# Reshaping a minibinder against phosphoglycolate phosphatase

The target was phosphoglycolate phosphatase from Chlamydia. Its binding site combined the N-terminal segment with a strand, loops and a helix near the C-terminus.

Target sequence: MRLDSYEVYFFDLDGLLIDTEPLFYQACLETWRKYKVSVELSFSQYYSLAMQGRERFQEALIQLFPETRAFFPSYFLDRDRCYHDLLSCEQIQLMPGVETFLSLLEGKCLGVVTNSSKESTLRIRKEYPVLECMQFWITREEYARPKPAPDSYRLAWNRFVREGDHVIGFEDSVKGLQALAGIPATMVAINAARSLEQTQSLFPGKEYYYFPSLELLCSCLQNH

Starting binder, a helical minibinder of 63 residues: MTFSEELRRLSSSPVAIKYFKKISEAIERGDEDEARRYRDAFVRRFASGEDPTLDDVDDVARQ

In silico complex, binder last:
Amino acid sequence: MRLDSYEVYFFDLDGLLIDTEPLFYQACLETWRKYKVSVELSFSQYYSLAMQGRERFQEALIQLFPETRAFFPSYFLDRDRCYHDLLSCEQIQLMPGVETFLSLLEGKCLGVVTNSSKESTLRIRKEYPVLECMQFWITREEYARPKPAPDSYRLAWNRFVREGDHVIGFEDSVKGLQALAGIPATMVAINAARSLEQTQSLFPGKEYYYFPSLELLCSCLQNH
Amino acid sequence: MTFSEELRRLSSSPVAIKYFKKISEAIERGDEDEARRYRDAFVRRFASGEDPTLDDVDDVARQ
């Protein structure tokens, strides 16, 4: 397979490179439990709402569980605190296929563009040295608005993309794809959630590809 | 074939959509063996120059 189609590769972190969504889910349930509010969500239900972004998540949760309305002024701060505690004491995993996929991109300009804090990324990077192949990291502190706003990707674009470069981005969530759509990059959605296949309709005129896993994409590229 | 051409080829087929559905369902159930079987079948037939059929998807389910 020829890798000369793109010069710059942007990667989301959470749910794309590293399997952190179970910890976010656990943090969600623990936070509502501490508020003594009954929020009964499966991981699948949680994830389908969370990938839409905080605003849509809040709207949906209030509709499903009206008692939650009173707690949303503090919920995301408390949930993030709980998540950081879990991250410090739980084993985290690379998403399947990440090491192999990054090995296919040796010599290319690779970078992470994430809603996660610098502190969270440093914790993950310490555990997974393979991620040091990334030439840059754009973390939450560096830009005004988080995904789905395009601020993070526009910052990455302005710093690292040169005239004539072809750019590709990899995302696992609707909010991430919405942010990525703010720059002229080829968009690759990686998620078992089939709703991301249907999300293509939100991005008319964009070059958009869907795969259920990075492992599948990697296997296809290795065998061609 | 370039990376962009390969992405387009892999993602454009109605048959690929059915394989992706089976892989996605297996992943969501946590059935790693089933996900691997469908992934390997798709890769073998489609990415290696063979065009998998809907009948091939059903054959994998019987394994």
């Amino acid at each position: 397979m020829r890798l000369d189609s793109y010069e710059v590769y942007f990667f989301d972190l959470d749910g794309l490179l590293i399997d952190t969504e179970p910890l976010f889910y656990q943090a969600c349930l623990e936070t509502w439990r501490k508020y003594k509010v009954s929020v009964e969500l499966s991981f699948s239900q949680y994830y389908s709402l969370a990938m839409q972004g905080r605003e849509r998540f809040q709207e949906a949760l209030i509709q499903l569980f009206p008692e939650t309305r009173a707690f949303f002024p503090s919920y995301f701060l408390d949930r993030d605190r709980c998540y950081h505690d879990l991250l410090s004491c739980e084993q985290i995993q690379l998403m399947p296929g990440v090491e192999t996929f990054l090995s296919l991109l040796e010599g290319k300009c690779l970078g992470v563009v994430t809603n996660s804090s610098k502190e969270s990324t440093l914790r993950i990077r310490k555990e997974y040295p393979v991620l040091e192949c990334m030439q840059f990291w754009i973390t939450r502190e560096e830009y005004a608005r988080p995904k789905p706003a395009p601020d993070s990707y526009r910052l990455a674009w302005n710093r690292f993309v040169r005239e004539g470069d072809h750019v590709i981005g990899f995302e696992d969530s609707v909010k991430g794809l919405q942010a990525l759509a703010g720059i002229p990059a080829t968009m690759v959605a990686i998620n078992a959630a089939r709703s991301l296949e249907q999300t293509q309709s939100l991005f008319p005129g964009k070059e958009y590809y869907y795969f259920p896993s990075l492992e599948l994409l990697c296997s296809c590229l290795q065998n061609h | 074939m370039t990376f962009s051409e390969e992405l387009r080829r892999l993602s454009s087929s109605p048959v690929a959509i059915k394989y992706f559905k089976k892989i996605s369902e297996a992943i969501e159930r946590g059935d790693e063996d089933e996900a691997r079987r469908y992934r390997d079948a798709f890769v073998r037939r489609f990415a290696s120059g063979e065009d998998p059929t809907l009948d091939d998807v059903d054959d994998v389910a019987r394994q």

Every structure here, like every gain or loss in binding, was computed rather than measured. Each mutant was built on and compared with the best design so far, called the template. Changes always refer to binder residues.

## 1. S4N/R39F

Binder S4 touched target Y6 and made a backbone hydrogen bond to target S5. Binder R39 lay against target L216 and formed a salt bridge with target E215. The S4N/R39F change was predicted to hurt binding. No reliable bound structure emerged. Phenylalanine cannot form the salt bridge, which may have contributed.

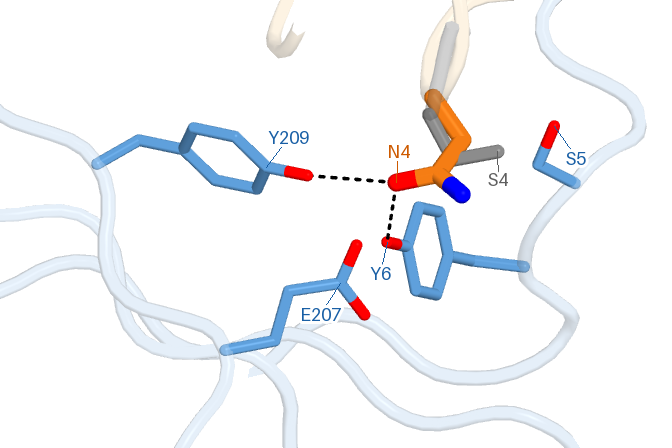
S4N near target S5, Y6 and Y209, with the old side chain gray, the new one orange and target residues blue. These views use one predicted model apiece and draw its polar contacts as dashes; the discussion ignores those that don't recur across predictions.

## 2. S4V/L7Y

In the first helix, binder S4 met target S5 and Y6, while binder L7 rested on target Y209 and F211. Relative to the template, S4V/L7Y was predicted to be strongly detrimental to binding. Its placement was uncertain, but tyrosine may have been too bulky beside those two rings.

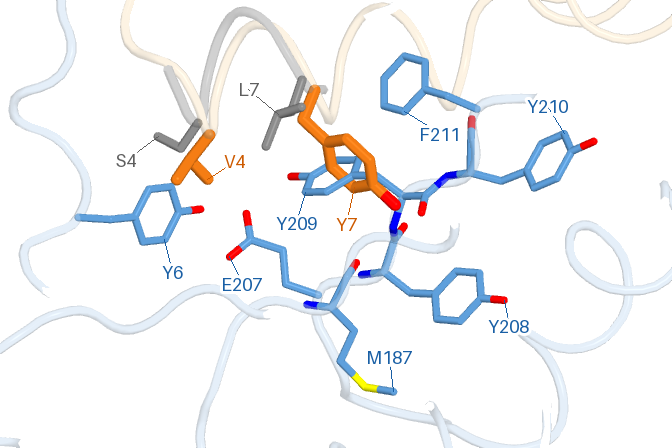
L7Y and S4V overlaid on the template's pose, near target Y6, Y209 and F211.

## 3. L7I/F20Y

Binder L7 contacted target Y209 and F211, and binder F20, in the second helix, covered target Y210, F211, P212 and L216. The computed binding outlook for L7I/F20Y was negative. New contacts could not be assigned. A shifted branch point or an added hydroxyl may have disturbed a close fit.

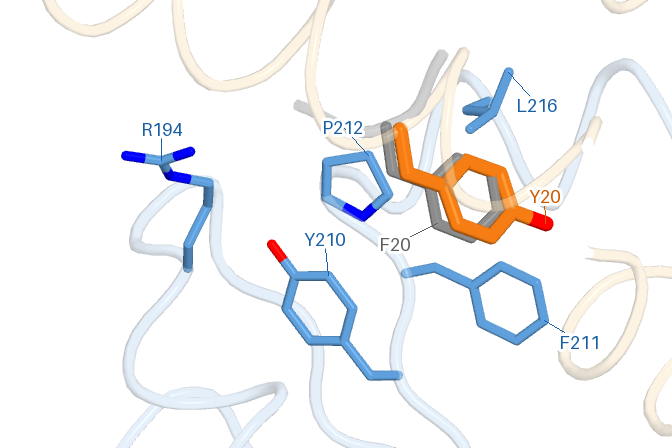
F20Y beside target Y210, F211, P212 and L216.

## 4. F20K/F42Q

Binder F20 lay over the patch around target P212, while binder F42, in the third helix, met target L216 and C220. The F20K/F42Q mutant was expected to bind far less avidly than the template. It had no dependable pose. Replacing two rings with flexible polar side chains probably left this nonpolar surface poorly covered.

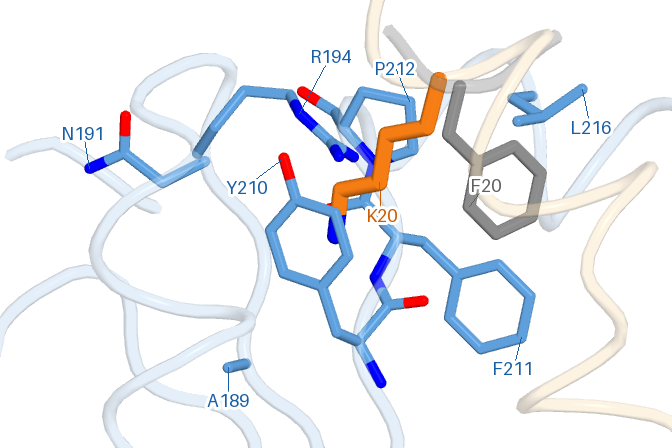
F20K overlaid on the template's pose, near target Y210, F211 and P212.

## 5. S11M/S24Y

Binder S11 only grazed target Y209 and Y210. Binder S24 sat against target A192 and R194, hydrogen bonding to target Y210 and the A192 backbone. The S11M/S24Y change was predicted to hurt binding badly. The complex was too uncertain to inspect, though tyrosine plausibly overfilled the space around position 24.

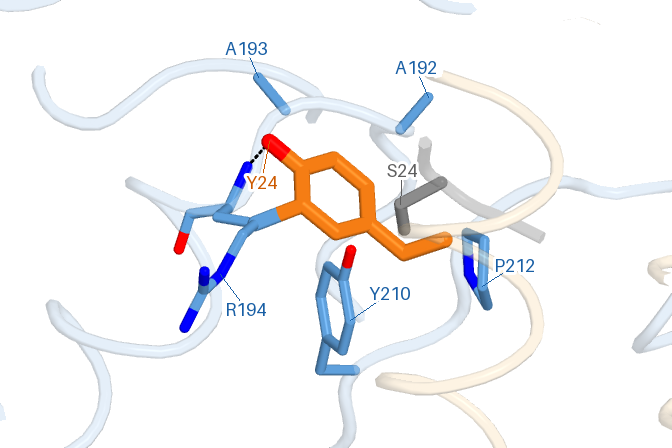
S24Y beside target A192, R194 and Y210.

## 6. T2S/F3V

Binder T2 hydrogen bonded to target S5. Binder F3 nestled among target M1, Y6, Y9, F101 and L221, with backbone hydrogen bonds to target R2 and S5. T2S/F3V was modelled as detrimental to binding relative to the template. No clear binding mode appeared. Valine may have been too short for the pocket, and it also favors helices only weakly.

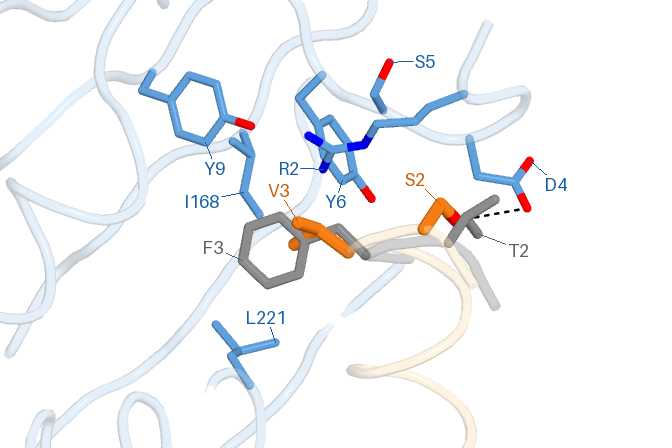
F3V and T2S near target S5, Y6, Y9 and L221.

## 7. M1E/S11E

Binder M1 leaned on target H224, and binder S11 skimmed target Y209 and Y210. For M1E/S11E, the predicted binding outlook was strongly negative. Its contacts remained undefined. One possible cost was partly burying a charge against the target's aromatic strand.

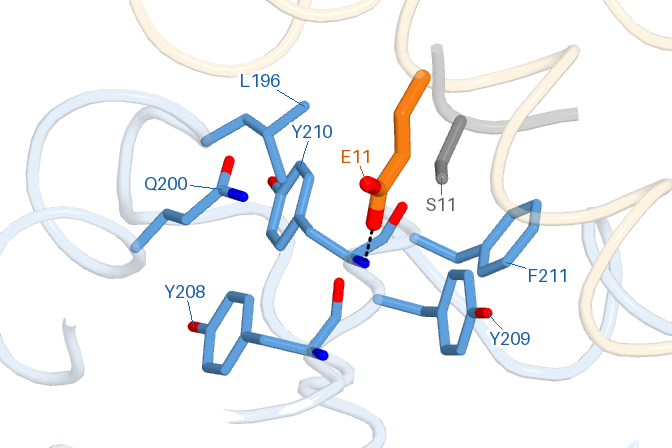
S11E near target Y208, Y209, Y210 and F211.

## 8. L10V/I23T

Binder L10 touched target F211 and C220, while binder I23 touched target P212 and L216. The L10V/I23T mutant was expected to bind much less tightly than the template. It could not be placed reliably. Both side chains shrank and one became polar, probably thinning the hydrophobic center of the interface.

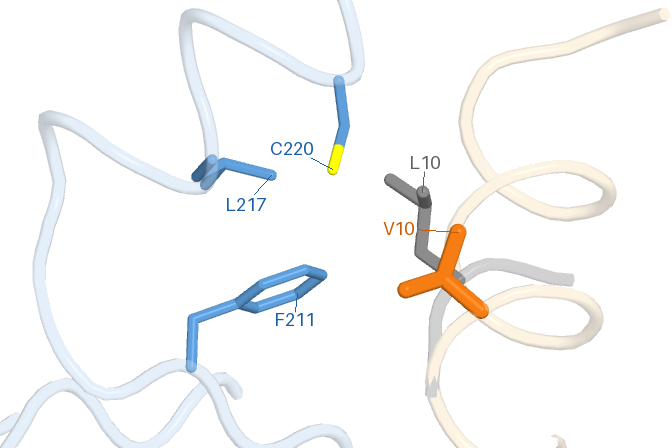
L10V beside target F211, L217 and C220.

## 9. S11Y/A47L

Binder S11 lay at the fringe of target Y209 and Y210. Binder A47 met target C220, and its backbone hydrogen bonded to target H224. The S11Y/A47L change was computed to hurt binding, so the starting design remained the template. With no trustworthy structure, crowding by the larger side chains was only a guess.

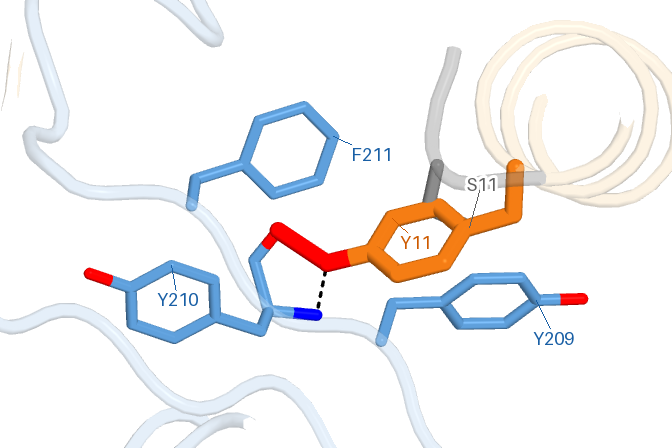
S11Y beside target Y209, Y210 and F211.

## 10. F3L/F20H

Binder F3 occupied the pocket around target Y6, Y9 and L221, and binder F20 spanned target Y210, F211, P212 and L216. Relative to the template, F3L/F20H was predicted to be highly beneficial for binding, and it became the new template.

Binder L3 kept both backbone hydrogen bonds and still met target Y6, Y9 and L221, though no longer target M1 or F101. Binder H20 gave up target L216 but hydrogen bonded to the backbone of target Y210, and binder S11 settled against target F211. Leucine may have fitted the pocket better, while histidine offered a ring that could also pair with the strand's backbone. Neither change was tested alone, so the credit could not be divided.

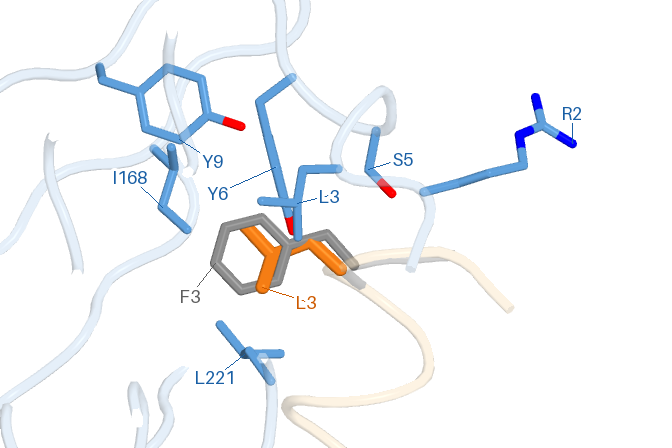
F3L among target Y6, Y9, I168 and L221.

## 11. M1N/R39V

Binder M1 now only brushed target M1, R2 and H224. Binder R39 paired with target E215 and touched target L216. The modelled binding outlook for M1N/R39V was negative. Binder N1 made only glancing contacts, and binder V39 retained target L216 without the salt bridge, a plausible source of the decline.

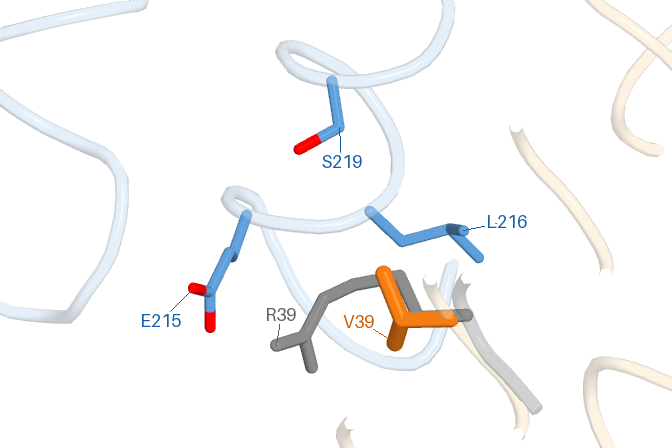
R39V beside target E215, L216 and S219.

## 12. T2S/S12Q

Binder T2 hydrogen bonded to target S5, whereas binder S12 had no lasting contact. The T2S/S12Q mutant was expected to bind more avidly than the template and replaced it, carrying F3L/F20H along.

Binder S2 preserved the hydrogen bond, and binder Q12 reached target Y209. Binder M1 gained packing against target L3 and H224, plus a backbone hydrogen bond with target D4. Glutamine's longer reach, a better seated N-terminus, or both may have helped.

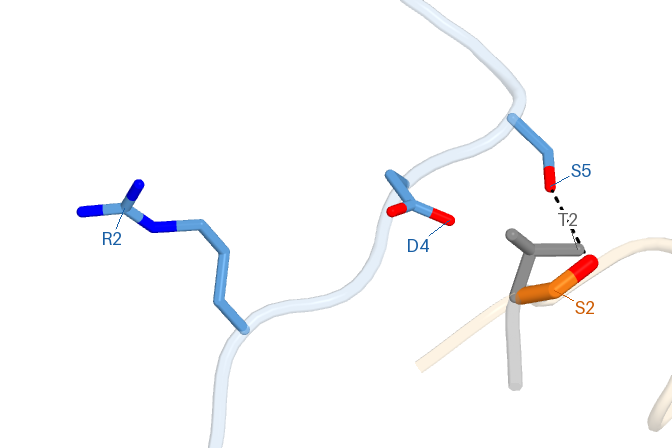
T2S near target R2, D4 and S5.

## 13. I27V/A47G

Binder I27 rested on target A192, and binder A47 now rested on target N223. The I27V/A47G change was predicted to hurt binding. Binder V27 lost steady contact, and binder G47 only grazed target C220 and N223. Binder M1 lost its hold on target R2, L3 and D4. These losses apparently outweighed new contacts from binder S11 to target Y209 and Y210.

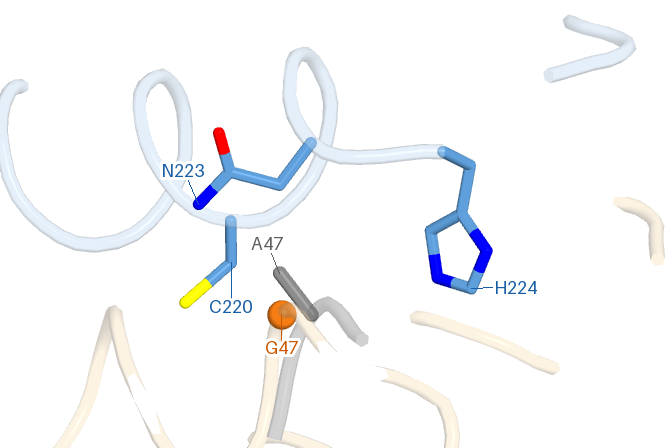
A47G near target C220, N223 and H224.

## 14. S4A/R39E

Binder S4 touched target Y6 and hydrogen bonded to target S5 through both backbone and side chain. Binder R39 paired with target E215. S4A/R39E was computed to be detrimental to binding relative to the template.

Binder A4 lacked the side-chain bond, and binder E39 kept only target L216, probably repelled by target E215. Binder M1 again loosened, and a new salt bridge from binder E25 to target R194 evidently did not compensate.

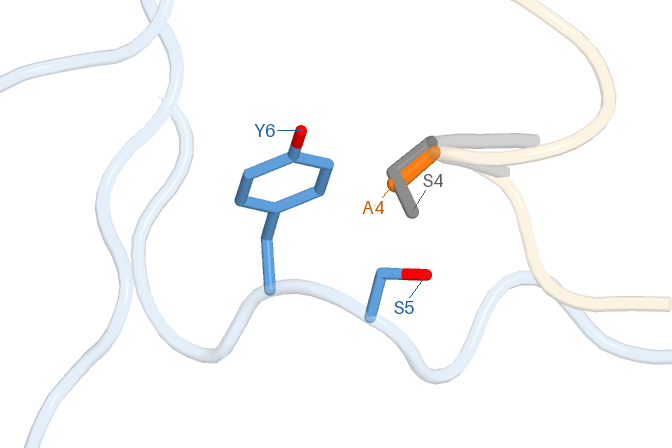
S4A beside target S5 and Y6.

## 15. S4A/S13T

Binder S4 engaged target S5 and Y6, while binder S13, in a loop, had no steady partner. The predicted binding outlook for S4A/S13T was negative. Binder A4 lost both hydrogen bonds, binder T13 found no partner, and binder M1 slipped. Binder Q12 gained a hydrogen bond to the backbone of target Y208, but the N-terminal losses seemingly mattered more.

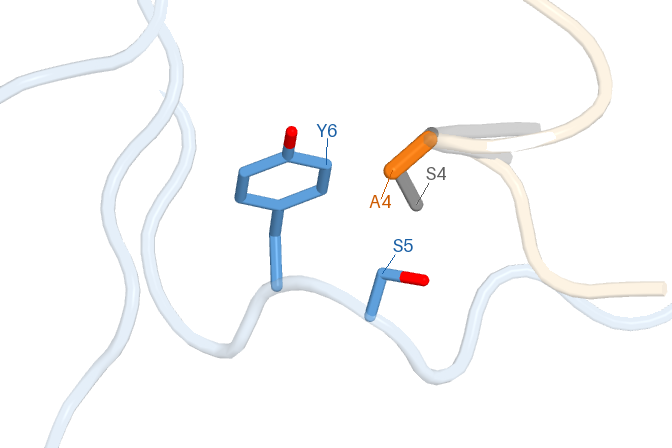
S4A with target S5 and Y6.

## 16. S4A/A47G

Binder S4 held target S5 and Y6, and binder A47 met target N223. The S4A/A47G mutant was expected to bind less avidly than the template. Binder A4 kept its backbone bond and packing, binder G47 scarcely reached target N223, and binder M1 released target R2, L3 and D4. Every S4A mutant declined, suggesting a role for the hydroxyl, although each carried a second change.

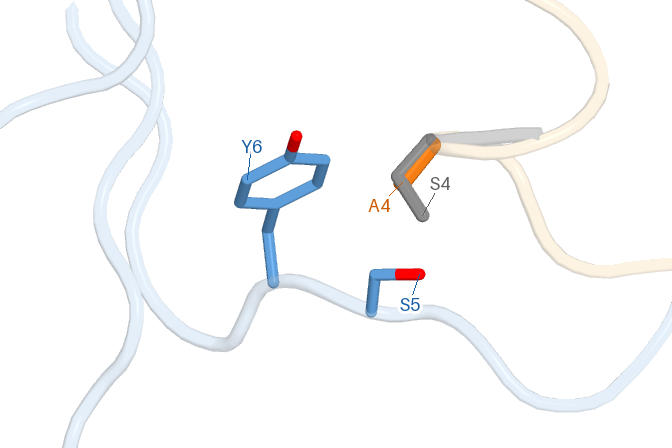
S4A next to target S5 and Y6.

## The resulting design

The best design was mutant 12, which carried T2S/F3L/S12Q/F20H. It was predicted to bind far better than the start, with a confidently modelled interface.

Final sequence: MSLSEELRRLSQSPVAIKYHKKISEAIERGDEDEARRYRDAFVRRFASGEDPTLDDVDDVARQ

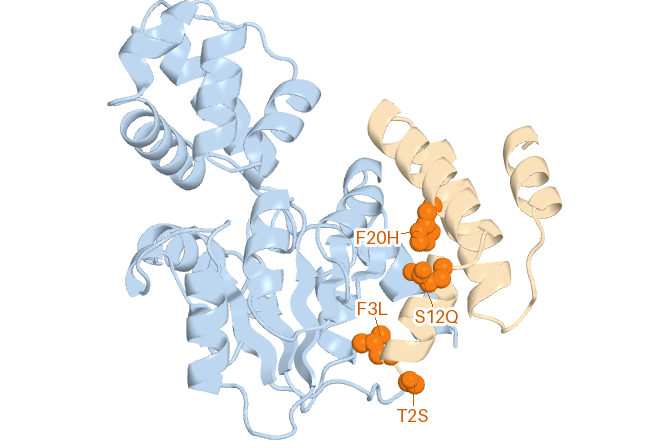
The final complex, with the target pale blue, the binder pale orange and the changed side chains as orange spheres.

## What this target wants from a binder

Because changes came in pairs, preferences at single positions were inferences. The predictions favored a hydrophobic center, with binder L7, L10, I23 and F42 covering target Y209, F211, P212, L216 and C220. They favored leucine at binder position 3, in the pocket around target Y6, Y9 and L221, together with histidine at position 20. That histidine's hydrogen bond was absent from the final model, so its compact ring may have mattered more.

Around this center, the predictions favored small hydrogen-bonding residues at binder positions 2, 4 and 24, glutamine at 12, and arginine at 39 opposite target E215. Binder I27 and A47 supplied nonpolar contacts at the edges. Designs fared worse when they shortened or made polar the central aliphatic residues, put bulk at positions 7, 11 or 24, trimmed the edge contacts, or gave up the S4 hydroxyl or the R39 salt bridge.